A surface that mixes exposed hydrocarbon with acidic side chains poses a chemical problem: a binder has to cover the greasy parts without stripping water from charges it cannot compensate. The site considered here, on an antibiotic biosynthesis monooxygenase from Pseudomonadota, was such a surface, spread across helices, loops and a strand. The binder was a nanobody of 112 residues. All structures and outcomes below come from a predictive model, not from measurement, and real binding may differ.

Target sequence: MTTMVTLEFPMKDGMQSGFLELLGGALADTRAFDGCIKVETFSETDGSSVLLVEHWKSRKHQEAYFQWRIETGLVALIEPYMAGAPITKYYEIRAE

Starting nanobody: EVQLVESGGGLVQAGGSLRLSCVASGITLDDRILAWYRQPPGNERDWVATIGKVKSVYADSVKGRFTVSRDNAKNTLYLQMNSLEPEDTATYYCWDWFESIWGQGTLVTVSS

The two are predicted to dock like this:
């Protein structure tokens, strides 16, 4: 079932713009990955976080994508920007 | 309910070794992306190591000295820390990427 995923990146002071530039280079591969339907990027207005809202064909597709990113070194690339661990949440899409 | 509980911290002299454990309950660790972070006194939490399904990756500051592993039969994540330095002094936390939860932490103090 289609799954919505939020991924929140807490930003070190002054790092939001550089991180957004990093994301701009990386998200093409995300959008091309098997099962990715949509990715939207949101920046918190005080510079303290970046939020990705993602739609995937299933949670399993997004989990496979995460494994690929871990194995290809994304964590090491993003850690200089981060004030803490990224926060991932998985949502069902509801009819209400 | 998902819980992560760290243990194995303590006082050790520089050059020594410790093995930290993180026992999970409410989830099975088999396929999960798990990480170790550490928080030096008065500082932010720093990434130490991440273990994925196939491969583990490490921060440059610990590469070659620390090894992350898991024992699925015991539902436990480990961090083997060798050649410890005073700069490794911190509270160590395990982190589950999929649940986005922390353990309570275990303190490691490395004396010179």
């Amino acid at each position: 079932m289609t799954t919505m995923v939020t991924l929140e990146f807490p930003m070190k002071d002054g790092m939001q713009s550089g991180f957004l530039e990093l994301l701009g280079g990386a998200l093409a591969d995300t959008r091309a990955f098997d099962g990715c339907i949509k990715v939207e990027t949101f920046s918190e207005t005080d510079g303290s976080s970046v939020l990705l809202v993602e739609h995937w064909k299933s949670r399993k597709h997004q989990e496979a994508y995460f494994q690929w990113r871990i194995e290809t070194g994304l964590v090491a690339l993003i850690e200089p920007y981060m004030a803490g661990a990224p926060i991932t949440k998985y949502y069902e899409i509801r009819a209400e | 309910e998902v819980q992560l509980v760290e243990s194995g911290g303590g006082l050790v002299q520089a050059g020594g070794s410790l093995r930290l454990s993180c026992v999970a309950s409410g989830i099975t660790l088999d396929d999960r992306i798990l990480a170790w972070y550490r928080q030096p006194p008065g500082n932010e939490r720093d990434w130490v190591a991440t273990i994925g399904k196939v491969k583990s990756v490490y921060a440059d500051s610990v590469k070659g000295r620390f090894t992350v592993s898991r024992d699925n039969a015991k539902n436990t994540l480990y961090l083997q820390m060798n050649s410890l330095e005073p700069e490794d002094t911190a509270t160590y936390y395990c982190w589950d990427w999929f649940e986005s939860i922390w353990g309570q932490g275990t303190l490691v103090t490395v004396s010179s």

Residues are numbered sequentially along each chain, not by an antibody scheme. In the starting model, the nanobody's CDR1 and CDR2 lay along the target helix carrying Phe66, Gln67, Ile70 and Glu71. CDR3 reached from that helix to the target strand at Ile87 and Thr88, while aromatic framework residues covered the target's Val75, Ala76, Glu79 and Ala85. Each mutant was made from the current lead, initially this starting design, and compared with it.

The first mutant, Val54Lys, came out ahead in the prediction. Valine at this CDR2 position had formed a backbone hydrogen bond to the target's Glu71, whereas lysine rested against that glutamate. A long, positively charged side chain plausibly suited an acidic neighbour better than a short hydrophobic one, although no salt bridge was seen. This mutant became the current lead.

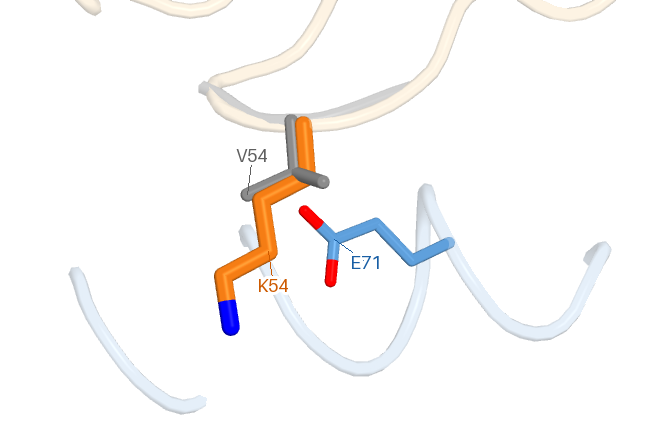
Val54Lys beside the target's Glu71, with the old side chain in gray, the new one in orange and target residues in blue. Each close-up shows one of several predicted models, with close polar atoms joined by dashes; some don't hold up in repeat predictions, and the text doesn't count them.

With Thr50Ser+Ser100Asn, predicted binding was reduced. Thr50 in CDR2 had leaned on the target's Ile70, which serine, lacking the methyl group, only grazed. In CDR3, Ser100 had lain against target Ile87 and hydrogen-bonded to the backbone of target Thr88, and asparagine kept neither interaction properly. A new backbone hydrogen bond from the nanobody's Lys53 to target Glu71 evidently did not compensate. Either replacement could have caused the decline.

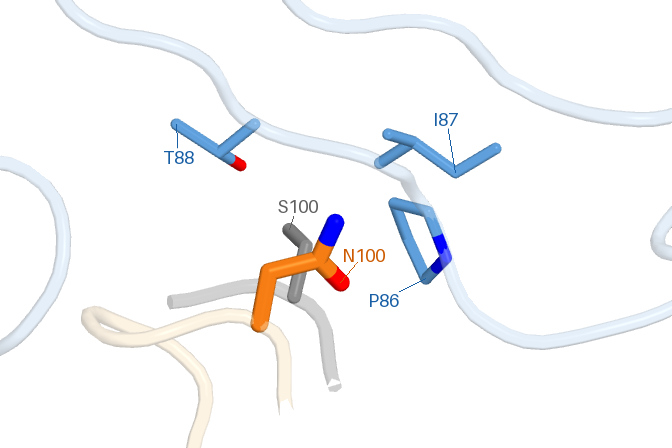
Ser100Asn with target residues Pro86, Ile87 and Thr88.

Phe98Tyr+Ser100Tyr came out far behind in the prediction. The model could not place this nanobody reliably, so there were no new contacts to read. Phe98 had covered the target's Glu63 and Phe66, and Ser100 had sat close to the target strand. Enlarging both may have crowded CDR3, but this mutant could not show which change mattered.

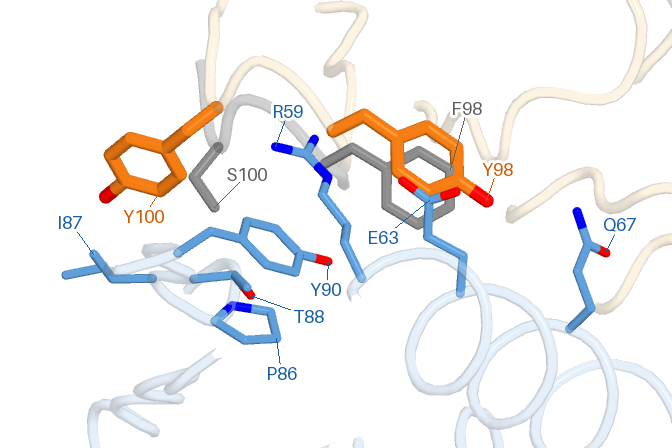
Phe98Tyr+Ser100Tyr with nearby target residues, including Glu63, Gln67, Ile87 and Thr88.

Lys53Arg left predicted binding essentially unchanged. This CDR2 residue hydrogen-bonded to the target's Gln67 through its backbone, which arginine did equally well while also laying its side chain against the glutamine. Exchanging one long cation for another brought no evident benefit, and Lys53 stayed.

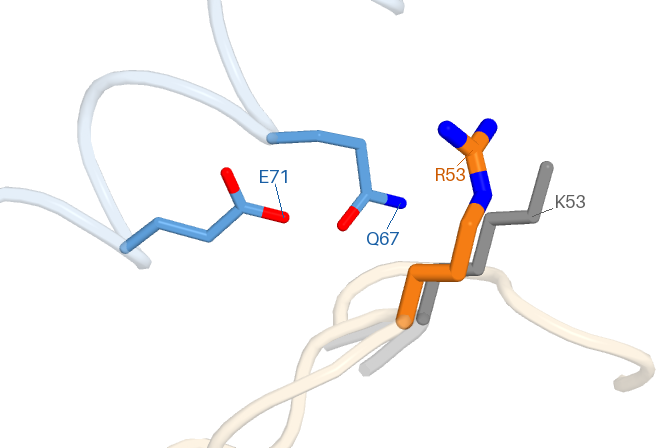
Lys53Arg with target residues Gln67 and Glu71.

Asp31Tyr, in CDR1, was expected to reduce affinity. Aspartate had made a backbone hydrogen bond to the target's Gln67, but tyrosine hardly reached that residue. The ring found no surface to cover and may have shifted the loop, a reminder that a side chain can affect a bond made by the main chain.

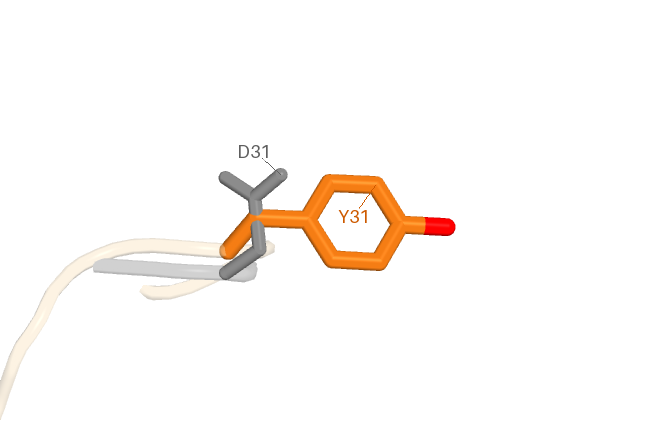
Asp31Tyr, with no target residue near enough to be drawn.

Predicted binding also fell with Lys53Tyr. Like arginine, tyrosine retained the backbone hydrogen bond to target Gln67 and added side-chain contact with it. This time, however, the nanobody's Asp31 lost its own bond to Gln67. The rigid ring may have disturbed that arrangement, and removing a positive charge near an acidic helix may have added to the cost.

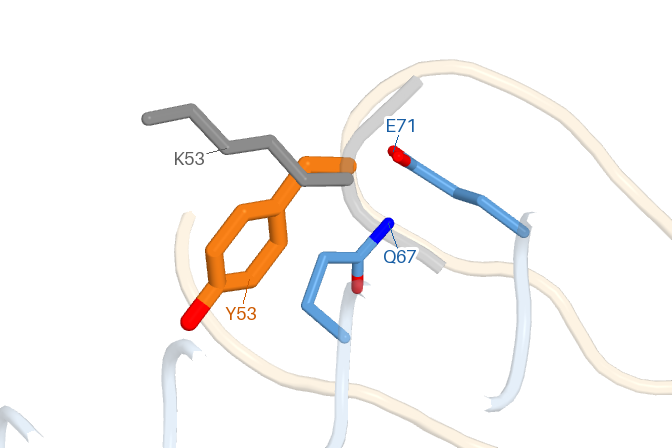
Lys53Tyr with target residues Gln67 and Glu71.

Phe98Met+Ser100Asn came out about level in the prediction and was not kept. Methionine still touched the target's Glu63 but no longer its Phe66, while asparagine lay against target Ile87 without the hydrogen bond to Thr88. The contacts did not explain why these losses cost so little. The tolerance of Asn100 here hinted that Thr50Ser had been the more harmful half of the earlier pair.

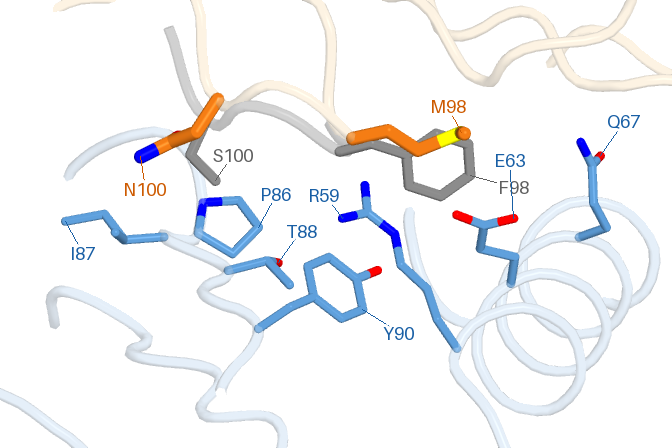
Phe98Met+Ser100Asn with nearby target residues, including Glu63, Ile87 and Thr88.

For Thr50Phe+Trp97Tyr, predicted binding was again little changed. Phe50 extended its contact from target Ile70 to Val75 and Glu79. In CDR3, Trp97 had covered the target's hydrophobic patch of Phe66, Ile70, Val75 and Pro86. Tyrosine kept only Phe66 from that patch, instead lying against target Thr88 and hydrogen-bonding to it and to Gln62. Elsewhere, the nanobody's Lys53 gained a backbone bond to target Glu71, and its Phe98 left target Phe66. Gains and losses may have cancelled, and the current lead stood.

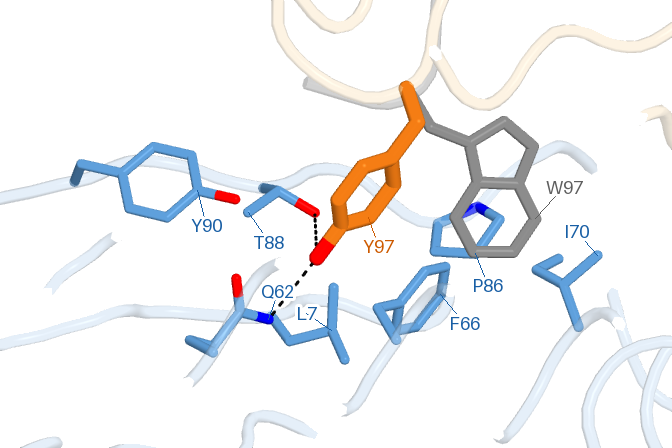
Trp97Tyr with nearby target residues, including Gln62, Phe66, Ile70, Pro86 and Thr88.

Phe98Trp+Ser100Tyr was expected to reduce affinity sharply. No trustworthy arrangement of the complex emerged to replace the contacts of Phe98 with the target helix and Ser100 with the strand. Both mutants carrying Tyr100 had now behaved this way, suggesting too little room for a ring there, although each had also changed position 98.

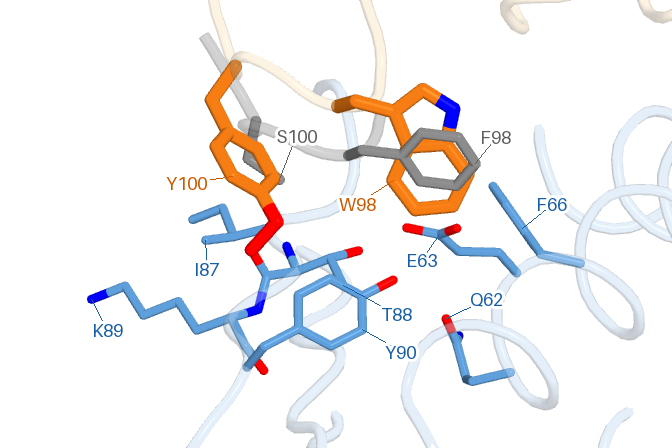
Phe98Trp+Ser100Tyr with nearby target residues, including Glu63, Phe66, Ile87 and Tyr90.

Gly52Ala+Phe98Tyr improved predicted binding and became the current lead. Gly52 in CDR2 had only brushed the target's Gln67, whereas alanine set a methyl group against target Ile70 and Glu71. Tyr98 preserved the contacts with target Glu63 and Phe66, reached Tyr90 and hydrogen-bonded to Gln67, putting its added polarity to use. The framework's Trp47 also gained a backbone hydrogen bond to target Glu79. Both replacements could have helped, and the acceptance of Tyr98 strengthened the case against Tyr100.

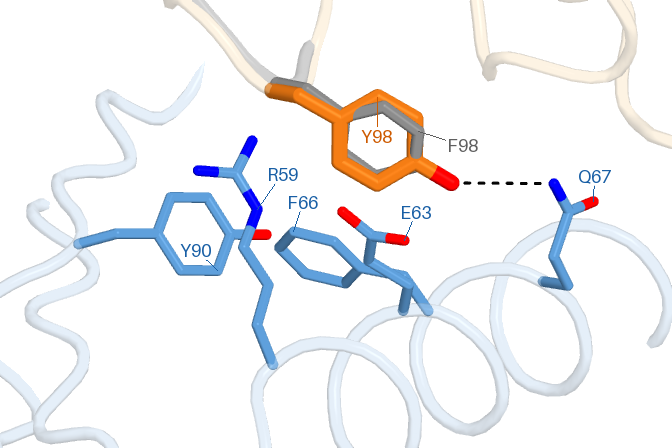
Phe98Tyr with target residues Arg59, Glu63, Phe66, Gln67 and Tyr90.

A large drop in predicted binding followed Lys55Asn+Tyr98Ala. In CDR2, asparagine reproduced lysine's contact with target Glu71 and its hydrogen bond to that residue's backbone, though without the positive charge. Ala98 gave up the ring's interactions and made only glancing contact with the target's Arg59, Thr88 and Tyr90. The nanobody's Arg32 moved away from the like charge of target Arg59, but any relief was outweighed. Losing the ring was the likelier cause, though it was not tested alone.

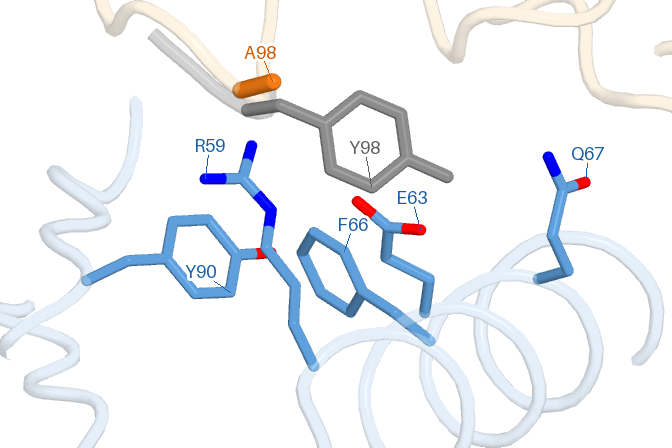
Tyr98Ala with target residues Arg59, Glu63, Phe66, Gln67 and Tyr90.

Asp31Glu+Ser100Ile likewise finished far behind in the prediction. Glu31 kept the backbone hydrogen bond to target Gln67. Ile100 lay against target Ile87 and Thr88 but had no hydroxyl to bond to the strand. The nanobody's Tyr98 also lost target Phe66, and its Arg32 again drew away from target Arg59. Since Asn100 had been tolerated without the strand bond, a branched, nonpolar group beside exposed backbone was a plausible problem, though Glu31 may have contributed.

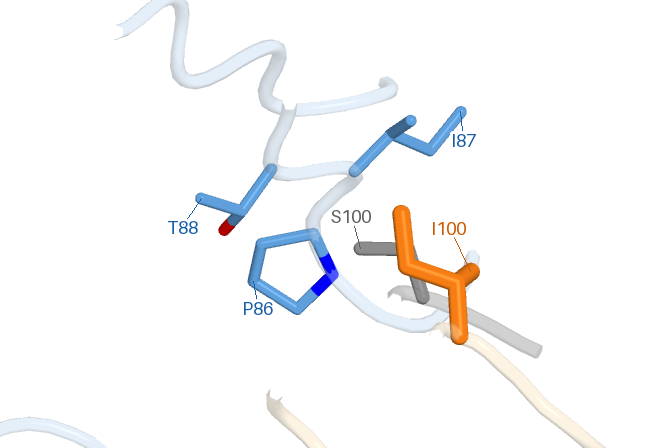
Ser100Ile with target residues Pro86, Ile87 and Thr88.

Asp30Glu+Trp97Phe was expected to enhance affinity, and it took over as the current lead. Position 30 in CDR1 had no lasting contact with the target before or after. Phe97 matched tryptophan, covering the target's Phe66, Ile70, Val75 and Pro86 and making a backbone hydrogen bond to Thr88. The smaller, wholly nonpolar ring may have fitted this patch more comfortably. The nanobody's Tyr98 lost target Phe66 and its Arg32 left target Arg59, but both shifts had also occurred in the preceding mutant, so the contacts did not clearly explain the gain.

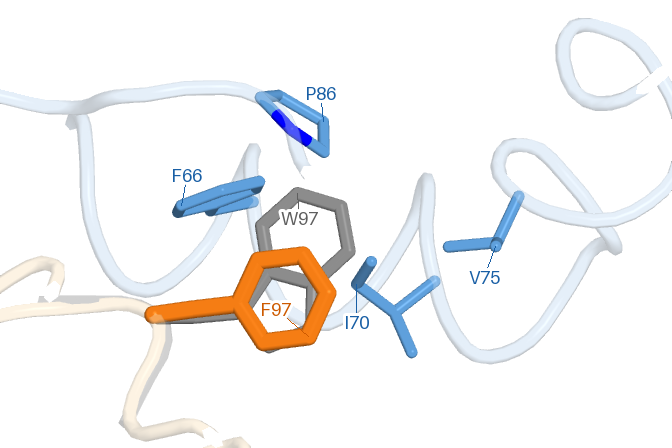
Trp97Phe with target residues Phe66, Ile70, Val75 and Pro86.

Leu29Val+Ser56Ala came out behind in the prediction. Neither position, in CDR1 and CDR2 respectively, touched the target consistently in either form, yet the nanobody's Phe97 lost contact with target Phe66. The effect was presumably indirect, perhaps through a change in how the loops were supported.

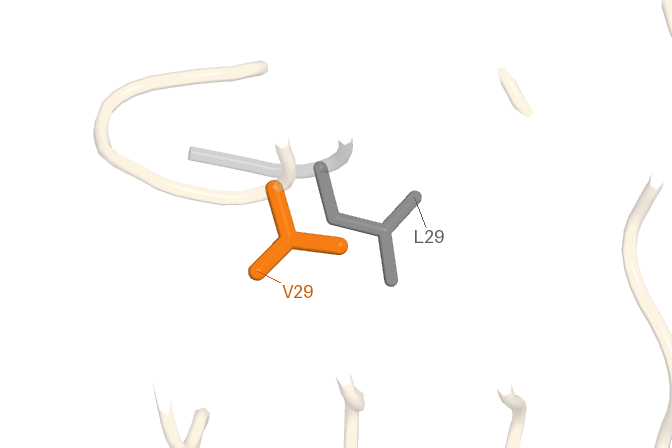
Leu29Val, with no target residue within drawing range.

Thr28Asp+Ser56Ala made no appreciable difference to predicted binding and was set aside. Both positions remained clear of the target, so the new charge in CDR1 had no partner there. Because Ala56 was tolerated here, Leu29Val became the more probable source of the previous decline.

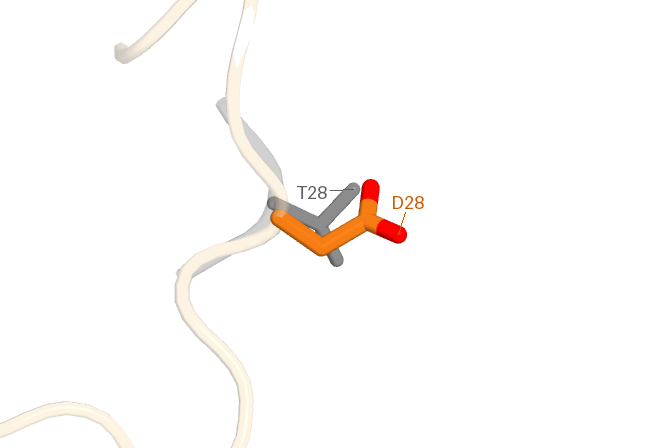
Thr28Asp, with no target residue close enough to appear.

Predicted binding was reduced by Arg32Lys+Phe97Trp. Arginine and lysine in CDR1 both only skimmed the target's Gln67. The restored tryptophan covered target Ile70, Val75 and Pro86 but missed Phe66 and the backbone hydrogen bond to Thr88, although the nanobody's Tyr98 regained target Phe66. This was a second comparison favoring phenylalanine over tryptophan at position 97, though each involved another replacement.

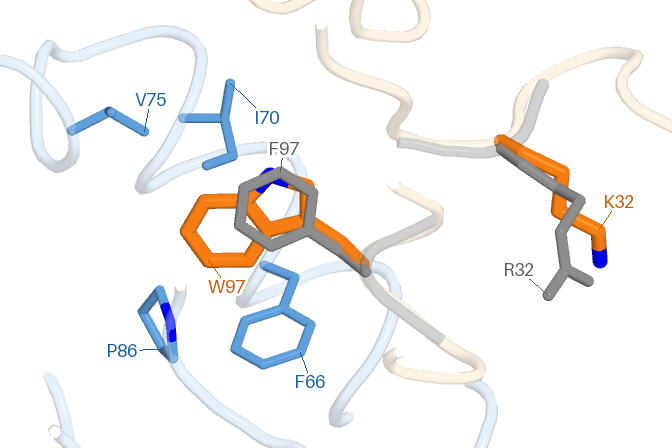
Arg32Lys+Phe97Trp with target residues Phe66, Ile70, Val75 and Pro86.

Ala52His+Phe97Met fell far behind in the prediction, and the model settled on no dependable binding mode. Histidine needed much more room than the methyl that had sat against target Ile70 and Glu71, while methionine put a flexible chain where a flat ring had covered the hydrophobic patch. Either could have unsettled the interface.

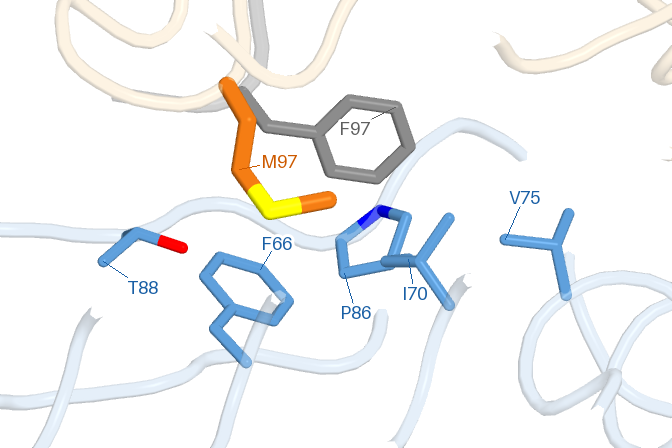
Phe97Met laid onto the earlier design's pose, with target residues Phe66, Ile70, Val75, Pro86 and Thr88.

Ile33Asn+Lys53Ser was expected to reduce affinity greatly. Ile33 in CDR1 had spanned the target's Phe66, Gln67 and Ile70, of which asparagine retained only Ile70. Ser53 hydrogen-bonded to target Gln67 and Glu71, and the nanobody's Tyr98 regained target Phe66. However, its Asp31 and Lys54 lost backbone bonds to target Gln67 and Glu71 respectively, and its Thr50 came off target Ile70. The new polar contacts apparently could not make up for lost hydrophobic cover and a lost positive charge.

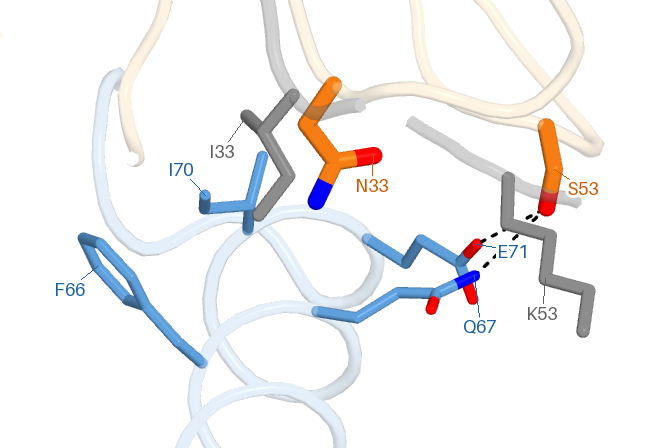
Ile33Asn+Lys53Ser with target residues Phe66, Gln67, Ile70 and Glu71.

The best design overall therefore carried Asp30Glu+Gly52Ala+Val54Lys+Trp97Phe+Phe98Tyr. It came out far ahead of the starting nanobody in the prediction, with a confidently modelled interface.

Final nanobody: EVQLVESGGGLVQAGGSLRLSCVASGITLEDRILAWYRQPPGNERDWVATIAKKKSVYADSVKGRFTVSRDNAKNTLYLQMNSLEPEDTATYYCWDFYESIWGQGTLVTVSS

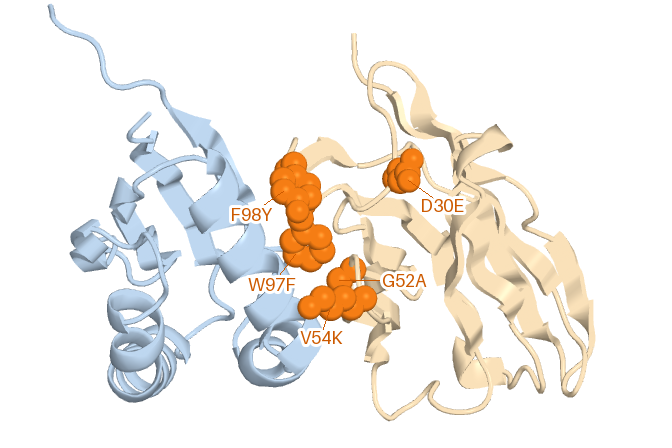
The whole final complex, with the target in pale blue, the nanobody in pale orange and side chains that differ from the start as orange spheres.

Taken together, the predictions favored a binder that covered the target's Phe66, Ile70, Val75 and Pro86 with an aromatic ring at position 97, preferably phenylalanine, flanked by Ile33, Thr50 and a small Ala52. Beside it, they favored tyrosine at 98, reaching the target's Glu63, Gln67 and Tyr90, and a small polar residue at 100, with serine able to bond to the target strand. Along the helix, the preferred designs kept backbone hydrogen bonds from the nanobody's Asp31 and Lys53 to target Gln67 and long, positive side chains at 53 to 55 near target Glu71. The nanobody's Tyr37, Trp95 and Trp102 over target Ala85, and its Trp47 over target Val75, Ala76 and Glu79, completed the interface but were never varied.

The predictions disfavored tyrosine at nanobody positions 31 and 53. Less certainly, since these changes came in pairs, they argued against bulk at 52 or 100, a polar residue at 33, alanine at 98, methionine at 97, and trimming Leu29 or Thr50. Of all the gains in predicted binding, only that from lysine at 54, beside the target's Glu71, could be assigned to a single replacement.